The starting design is an 88-residue minibinder with four helices, set against lysozyme 2 from the oyster Crassostrea virginica.

Target sequence: SISDQCLRCICEVESGCRAIGCHWDVYSNSCGYFQIKQGYWTDCGSPGHSMESCADNYNCASGCVRSYMDHYIKYNGCADTCESYARMHNGGPNGCKSSHHHATDNYWRLVQAKGCS

Starting binder: MKTLDEILEERQKALVEKLMAVVEESGEIPPEMFDQGLSDNEDADGPLPADELEDKMEKAKNPELREFGKEMRKIRKQRKAARRAEAQ

Here is the predicted structure of the unmutated complex.
Amino acid sequence: SISDQCLRCICEVESGCRAIGCHWDVYSNSCGYFQIKQGYWTDCGSPGHSMESCADNYNCASGCVRSYMDHYIKYNGCADTCESYARMHNGGPNGCKSSHHHATDNYWRLVQAKGCS
Amino acid sequence: MKTLDEILEERQKALVEKLMAVVEESGEIPPEMFDQGLSDNEDADGPLPADELEDKMEKAKNPELREFGKEMRKIRKQRKAARRAEAQ
């Protein structure tokens, strides 16, 4: 499962680990500590009262990220590492696969820069 | 007074509204692909998840999807350039 350290690195990349609310991000809004989108929140089980409120609450948002990662890591064939989880956060359920590394390499470098390996 | 990035964001939102109608009609690309981990990373120089999605649109059978793929990539990169210029 995703470690607390890895969650904080992703959080730092996405929001500076702050409850920053919703911001338009290319095709839809991304919200909160982890800048999650509506579909992500649905995939993690729709915790809390709304996607917006959950995303701005660290415990709810980090729980959502853990649920999302636990769900997809069982089936996507990726190693249980922060690299896999960072690439999944940026590139979706299969973002950690070698076929998708080119799309998620730069994101992984940003997460590593926050002190994760 | 709106910044260039804010003007481009308004255009981007309008394009997405029209795009999603075409995505639903075409059936070629699941709508949920637009609502997952597609964050645009300002410091990245390589392909991003949004680039991969735009590549899929540009290879679609539906010519409107192909044109939207080109337009979405263009405006996303214009926004990135505008944000870099404003940060300096």

The binder's first helix lies against target Trp24, and side chains from all four helices gather around target Tyr27, a loop residue. A long binder loop between helices 2 and 3 reaches across to target His102, Asn106 and Leu110. All structures and effects on binding described here are computed, not measured.

Each trial makes substitutions in the template, meaning the best binder so far, and is compared with it. Residues belong to the binder unless marked as the target's.

## Trial 1

Problem: What do Ile29→Leu, Leu38→Met, Leu53→Ile and Glu71→Lys do together?

Solution: The design ranks worse. Loop residue 38, formerly just grazing the target, now rests on target Gly91. Position 53 stays on target Tyr27, while 29 and 71 make no lasting contact. The binder shifts, trading Gln12's hydrogen bond to target Trp24 for others and drawing Pro49 off target Gly91, which may explain the cost.

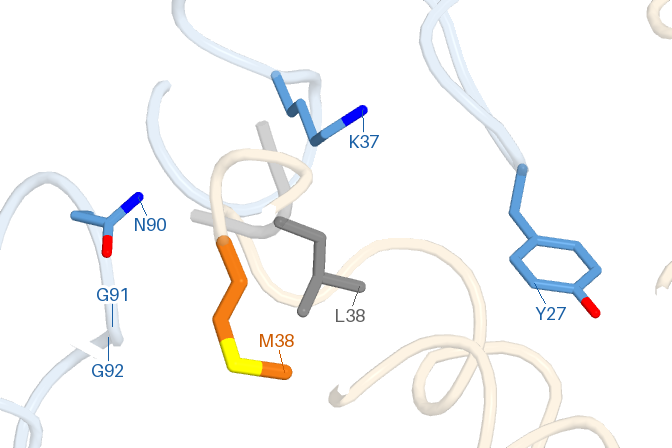
Leu38→Met, with the old side chain gray, the new one orange, and target residues, including Asn90 and Gly91, blue. Each close-up shows one of several predicted models, with close polar atoms joined by dashes; the text goes by what most predictions agree on, which may be fewer bonds.

## Trial 2

Problem: How does the long loop take Gly37→Tyr and Ser39→Pro?

Solution: The pair is predicted to be very harmful. Both original residues brush target Asn90, and the variant has no reliable placement. Tyrosine adds bulk and proline restricts the backbone, so either could distort the loop.

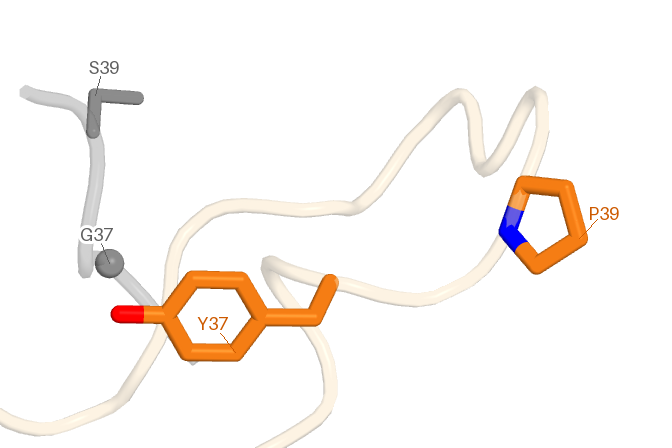
Gly37→Tyr and Ser39→Pro in the binder.

## Trial 3

Problem: What follows from Ser39→Arg, Pro47→Val, Glu52→Trp and Met72→Trp?

Solution: This variant ranks far worse. In the template, Pro47, Glu52 and Met72 meet target His102, Ala103 and Tyr27, respectively. The pose now becomes uncertain, perhaps because the larger side chains lack room.

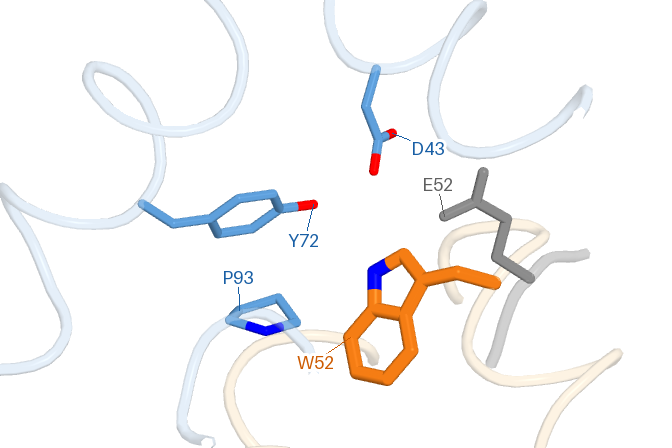
Glu52→Trp, with target Asp43, Tyr72 and Pro93.

## Trial 4

Problem: How do Gln36→Tyr and Asn41→Ser fare?

Solution: They are predicted to be helpful, and both enter the template. In the loop, Tyr36 keeps glutamine's hydrogen bond to target Asp43 and adds packing against target Tyr40, Tyr68, Gly92 and Pro93. Ser41 gives up the contact with target Leu110. A hydroxyl-bearing ring plausibly suits this partly aromatic patch, though neither substitution is tested alone.

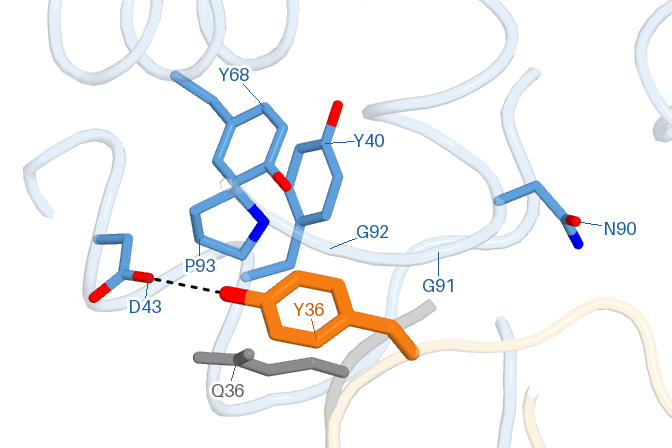
Gln36→Tyr, with target Tyr40, Asp43, Tyr68 and Pro93.

## Trial 5

Problem: What is the effect of Glu9→Phe, Gly37→Ile, Leu38→Met and Glu54→Met?

Solution: The result ranks far worse and cannot be placed with confidence. Methionine cannot replace Glu54's hydrogen bond to target Tyr27, and branched isoleucine may disturb the backbone hydrogen bond between Gly37 and target Asn90.

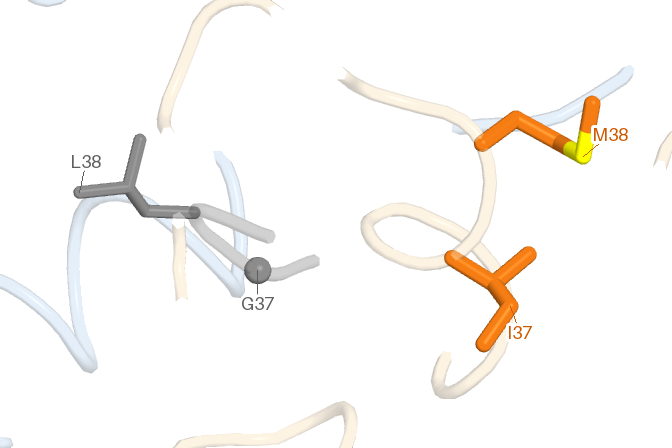
Gly37→Ile and Leu38→Met in the binder.

## Trial 6

Problem: Where do Glu9→His, Phe34→Tyr, Glu54→Tyr and Met72→Phe leave the design?

Solution: It ranks far worse. Glu9 originally lies against target Trp24, and the others surround target Tyr27. Crowding there is conceivable, but with no dependable pose the cause stays open.

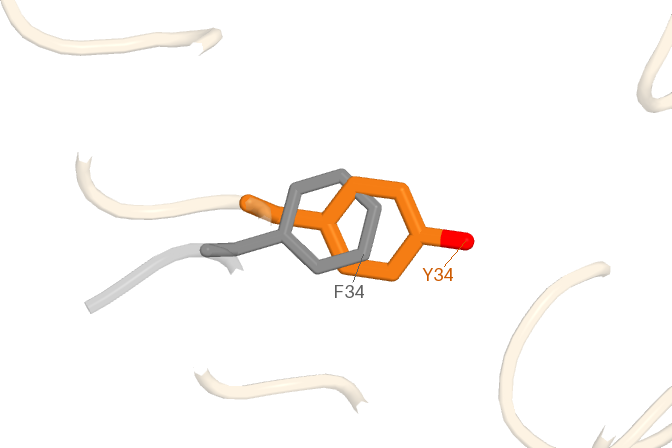
Phe34→Tyr in the binder.

## Trial 7

Problem: What happens with Phe34→Ile, Leu38→Gly, Glu67→Ala and Met72→Tyr?

Solution: The set is predicted to be very harmful, leaving no clear binding arrangement. Glu67 has no lasting contact to lose, but Phe34 and Met72 flank target Tyr27, and Leu38 meets target Tyr107. Reshaping both nonpolar patches at once may be too disruptive.

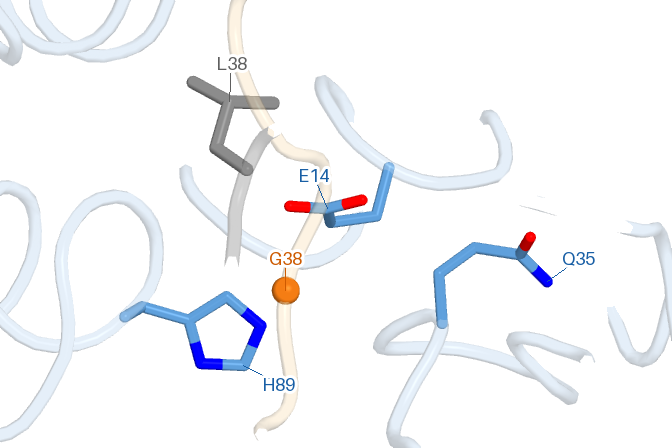
Leu38→Gly, with target Glu14, Gln35 and His89.

## Trial 8

Problem: How do the charge changes Glu9→Lys and Pro47→Asp compare with the template?

Solution: They rank worse. Lys9 lies against target Trp24 as glutamate does, but Asp47 loses proline's contact with target His102. Nearby, Ala44 leaves target Asn106, and Pro49 leaves target Asn90 and Gly91. Despite some gains elsewhere, this suggests that the rigid proline helps seat the loop.

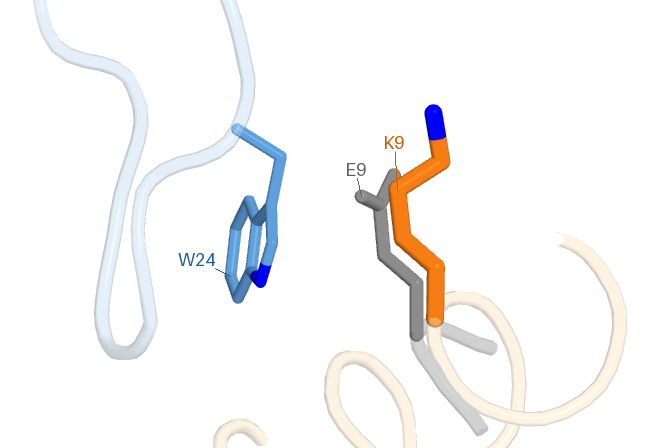
Glu9→Lys, with target Trp24.

## Trial 9

Problem: What do Pro49→Ala and Leu53→Ile do in helix 3?

Solution: The design ranks far worse. Pro49 covers target Asn90, Gly91 and Ala103, of which the smaller alanine retains only Gly91. Ile53 loses touch with target Tyr27, and Tyr36 loses its hydrogen bond to target Asp43. Thinner packing is a plausible cause.

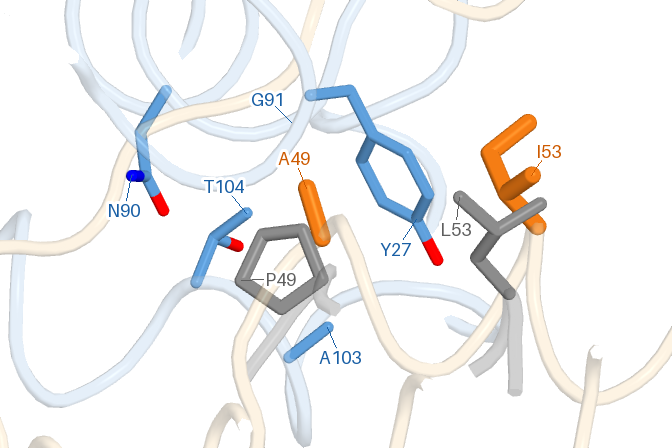
Pro49→Ala and Leu53→Ile, with target Tyr27, Asn90, Gly91 and Ala103.

## Trial 10

Problem: What comes of Tyr36→Met, Leu48→Asn, Leu53→Ile and Lys77→Arg?

Solution: The combination ranks better and becomes the template. Flexible Met36 lies against target Asp43, Tyr68 and Pro93, without tyrosine's hydrogen bond. Position 48 remains marginal, 77 makes no lasting contact, and Ile53 again leaves target Tyr27. Meanwhile Asp35 gains hydrogen bonds to target Ser28 and Gly39, but these also appear in trial 9, so the contacts do not readily explain the gain.

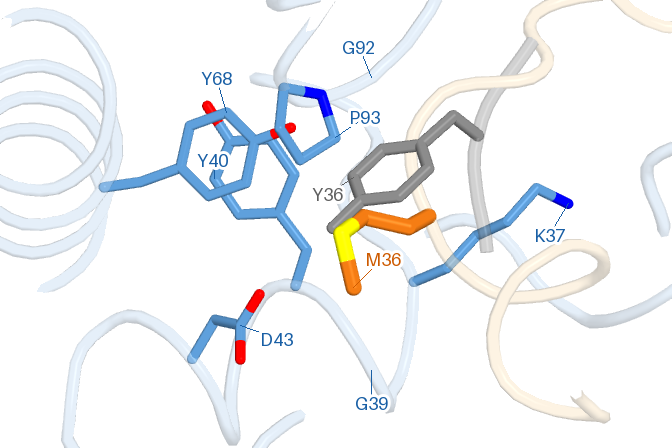
Tyr36→Met, with target Tyr40, Asp43, Tyr68 and Pro93.

## Trial 11

Problem: How does the binder respond to Gln12→Tyr, Val16→Leu, Asp35→Val and Ser39→Thr?

Solution: These are predicted to be very harmful, and no trustworthy pose emerges. Valine cannot reproduce Asp35's side-chain hydrogen bonds to target Ser28 and Gly39, while larger residues at 12 and 16 may fit poorly against target Trp24.

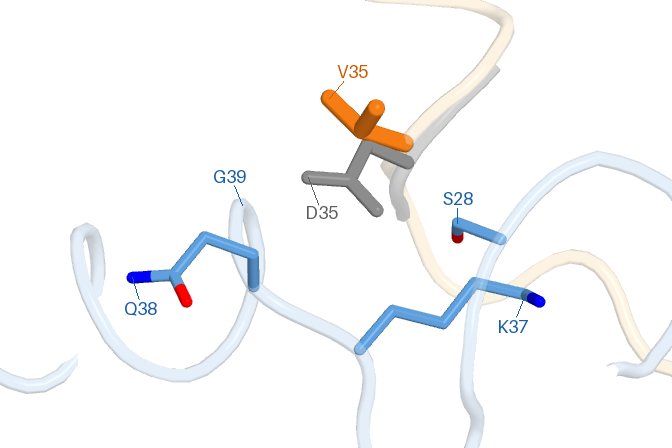
Asp35→Val, with target Ser28, Gln38 and Gly39.

## Trial 12

Problem: What about Asp35→Gly, Asp40→Tyr, Pro47→Glu and Met72→Tyr?

Solution: Together they rank far worse. Tyr40 trades target Asp25 and Val26 for target Val13 and Leu110, and Tyr72 adds a hydrogen bond to the backbone of target Val26. Losses apparently outweigh these additions: Gly35 drops aspartate's hydrogen bonds, Glu47 only skims target His102, and helix 1 sheds contacts with target Trp24, Val26 and Tyr27.

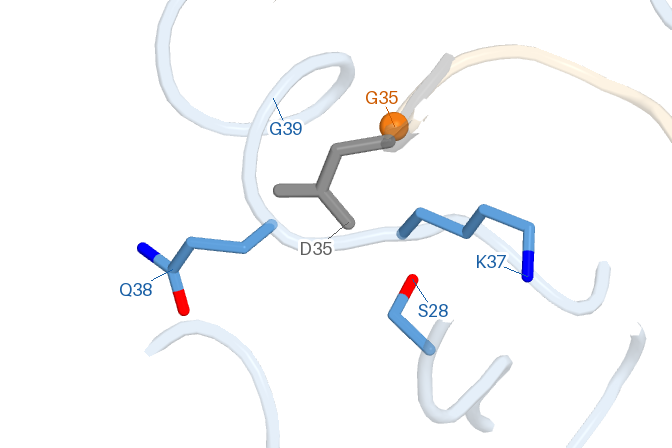
Asp35→Gly, with target Ser28, Lys37 and Gly39.

## Trial 13

Problem: How do Glu9→Val, Asp45→Ser, Met57→Phe and Met72→Trp fare?

Solution: The variant ranks far worse, with its placement unresolved. Glu9 normally touches target Trp24, and Asp45 has no regular partner. Both methionines lie against target Tyr27, where rigid rings may fit less easily than flexible chains.

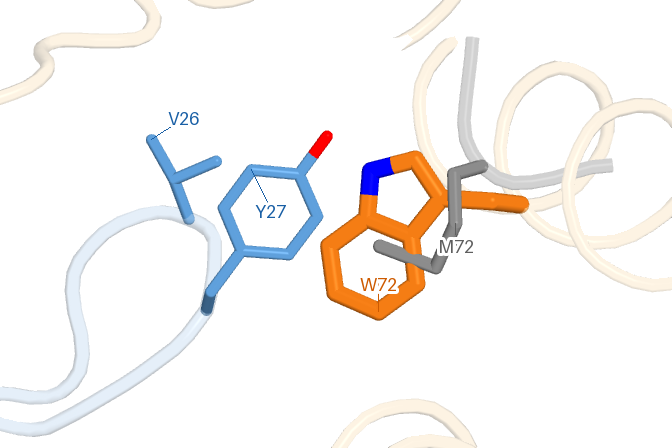
Met72→Trp, with target Val26 and Tyr27.

## Trial 14

Problem: What do Asp40→Pro and Ala44→Ser do in the long loop?

Solution: They are predicted to be harmless, ranking about level, and the template stays. Pro40 exchanges a backbone hydrogen bond to target Asp25 and contact with target Val26 for packing against target Glu14 and Tyr107. Ser44 newly reaches target Asn106, but Asp35 loses contacts, so gains and losses may cancel.

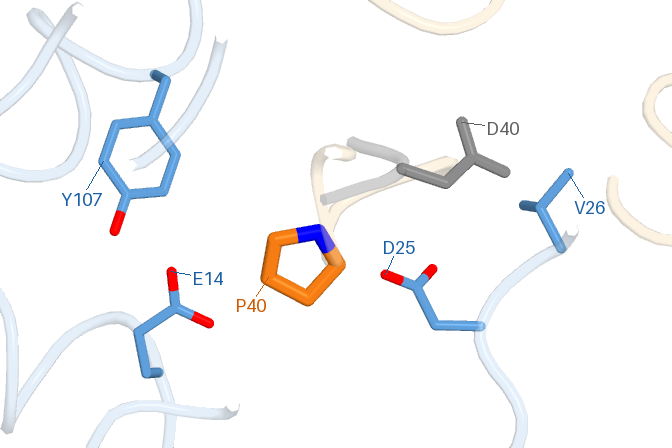
Asp40→Pro, with target Glu14, Asp25, Val26 and Tyr107.

## Trial 15

Problem: What results from Gln12→Ile, Lys13→Trp, Leu38→Trp and Arg76→Leu?

Solution: The design ranks far worse and has no convincing pose. The original residues all touch target Trp24, Val26 or Tyr27. Losing Gln12's hydrogen bond or adding bulky tryptophans could spoil that fit.

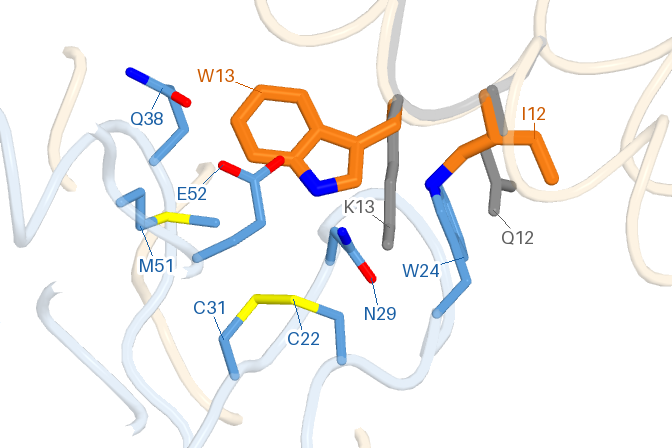
Gln12→Ile and Lys13→Trp, with target Cys22, Trp24 and Asn29.

## Trial 16

Problem: What is the effect of Met36→Tyr, Gly37→Tyr, Pro47→Leu and Pro49→Tyr?

Solution: The group is predicted to be very harmful, and the pose is uncertain. Tyr36 is accommodated in an earlier template, so suspicion falls on the bulk at 37, beside target Asn90, and on removing the prolines that meet target His102 and Gly91.

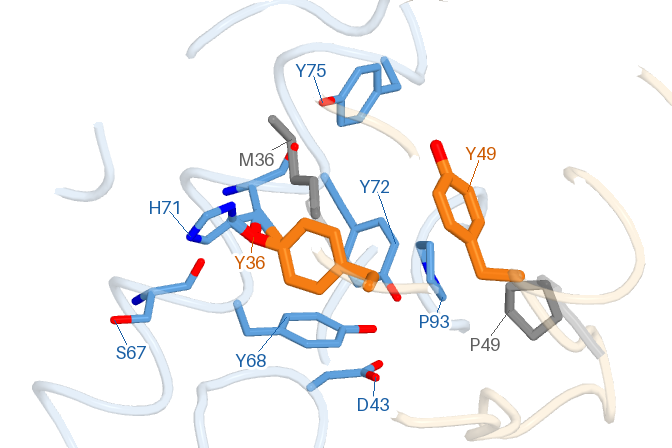
Met36→Tyr and Pro49→Tyr, with target Asp43, Tyr68, Tyr72 and Pro93.

## Trial 17

Problem: What happens when Glu32→Arg and Met72→Phe accompany Asp40→Pro and Ala44→Ser?

Solution: The design ranks better, and all four are carried forward. Pro40 leaves target Asp25 and Val26 for the hydrophobic side chains of target Tyr107 and Leu110, and Ser44 gains a hydrogen bond to target Asn106. Phe72 keeps methionine's contact with target Tyr27, Arg32 newly grazes target Tyr72, and Asp35 loses contacts. Since the loop pair alone is neutral in trial 14, Arg32, Phe72 or both appear to contribute, possibly in concert with it.

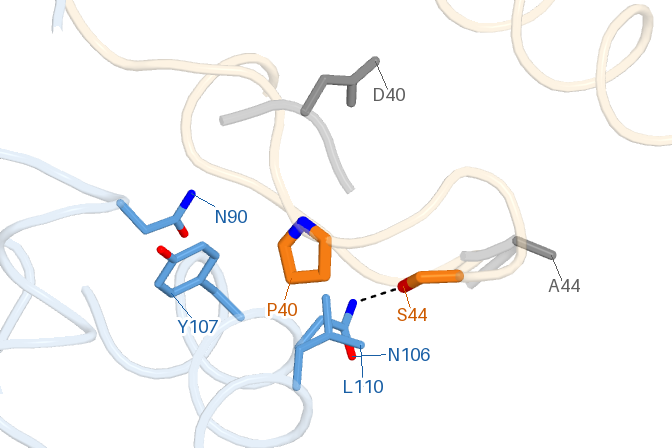
Asp40→Pro and Ala44→Ser, with target Asn106, Tyr107 and Leu110.

## Trial 18

Problem: How does the loop take Leu38→Gly and Asn48→Gly?

Solution: The pair ranks about the same and is not adopted. Gly38 loses leucine's contacts with target Asp25 and Val26, but its backbone keeps a hydrogen bond to target Asn90 and adds one to target His89, perhaps compensating. Position 48 still only skims target Ala103.

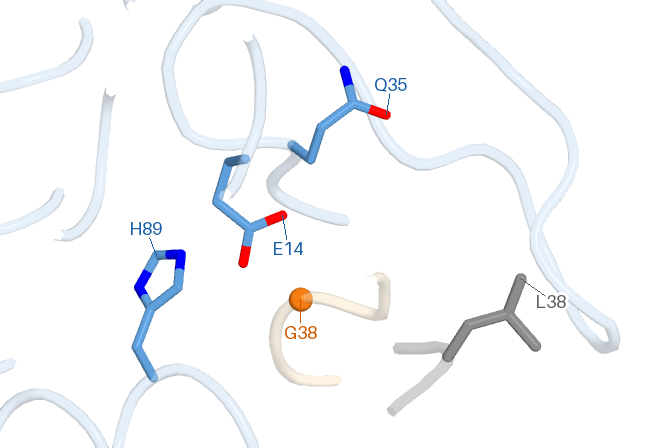
Leu38→Gly, with target Glu14, Gln35 and His89.

## What the target wants

The best design comes from trial 17. It ranks far better than the start, with a confidently predicted interface.

Final binder: MKTLDEILEERQKALVEKLMAVVEESGEIPPRMFDMGLSPSEDSDGPNPADEIEDKMEKAKNPELREFGKEFRKIRRQRKAARRAEAQ

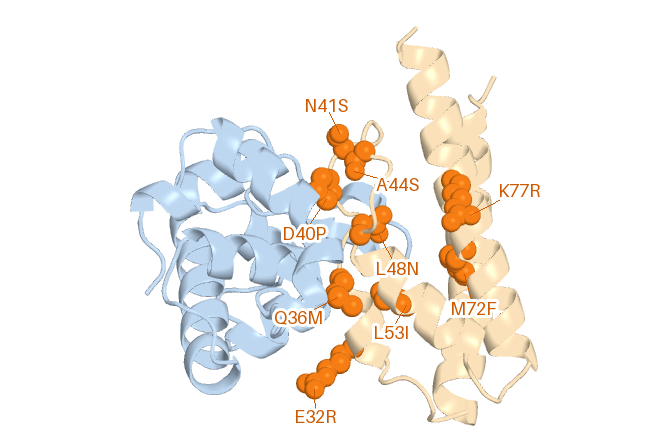
The final complex, with the target pale blue, the binder pale orange and side chains that differ from the start as orange spheres.

The predictions favor a largely hydrophobic cradle for target Tyr27, built from Val16, Leu19, Phe34, Ile53, Met57 and Phe72, with Glu54 supplying a hydrogen bond. Beside it, the long polar side chains of Glu9, Gln12, Lys13 and Arg76 cover target Trp24 and Val26.

Along the loop and into helix 3, they favor compact residues: Pro40 against target Tyr107 and Leu110, Ser44 bonded to target Asn106, Pro47 against target His102, and Pro49 against target Asn90 and Gly91. Position 36 accommodates tyrosine or methionine, the latter ending up on target Gly91, while position 38 seems to work mainly through its backbone.

Because substitutions come in groups, the cautions apply to combinations. The predictions disfavor those that enlarge Gly37 or Ser39, remove Pro47 or Pro49, replace the hydrogen-bonding Gln12, Asp35 or Glu54, or bring tryptophan into the interface.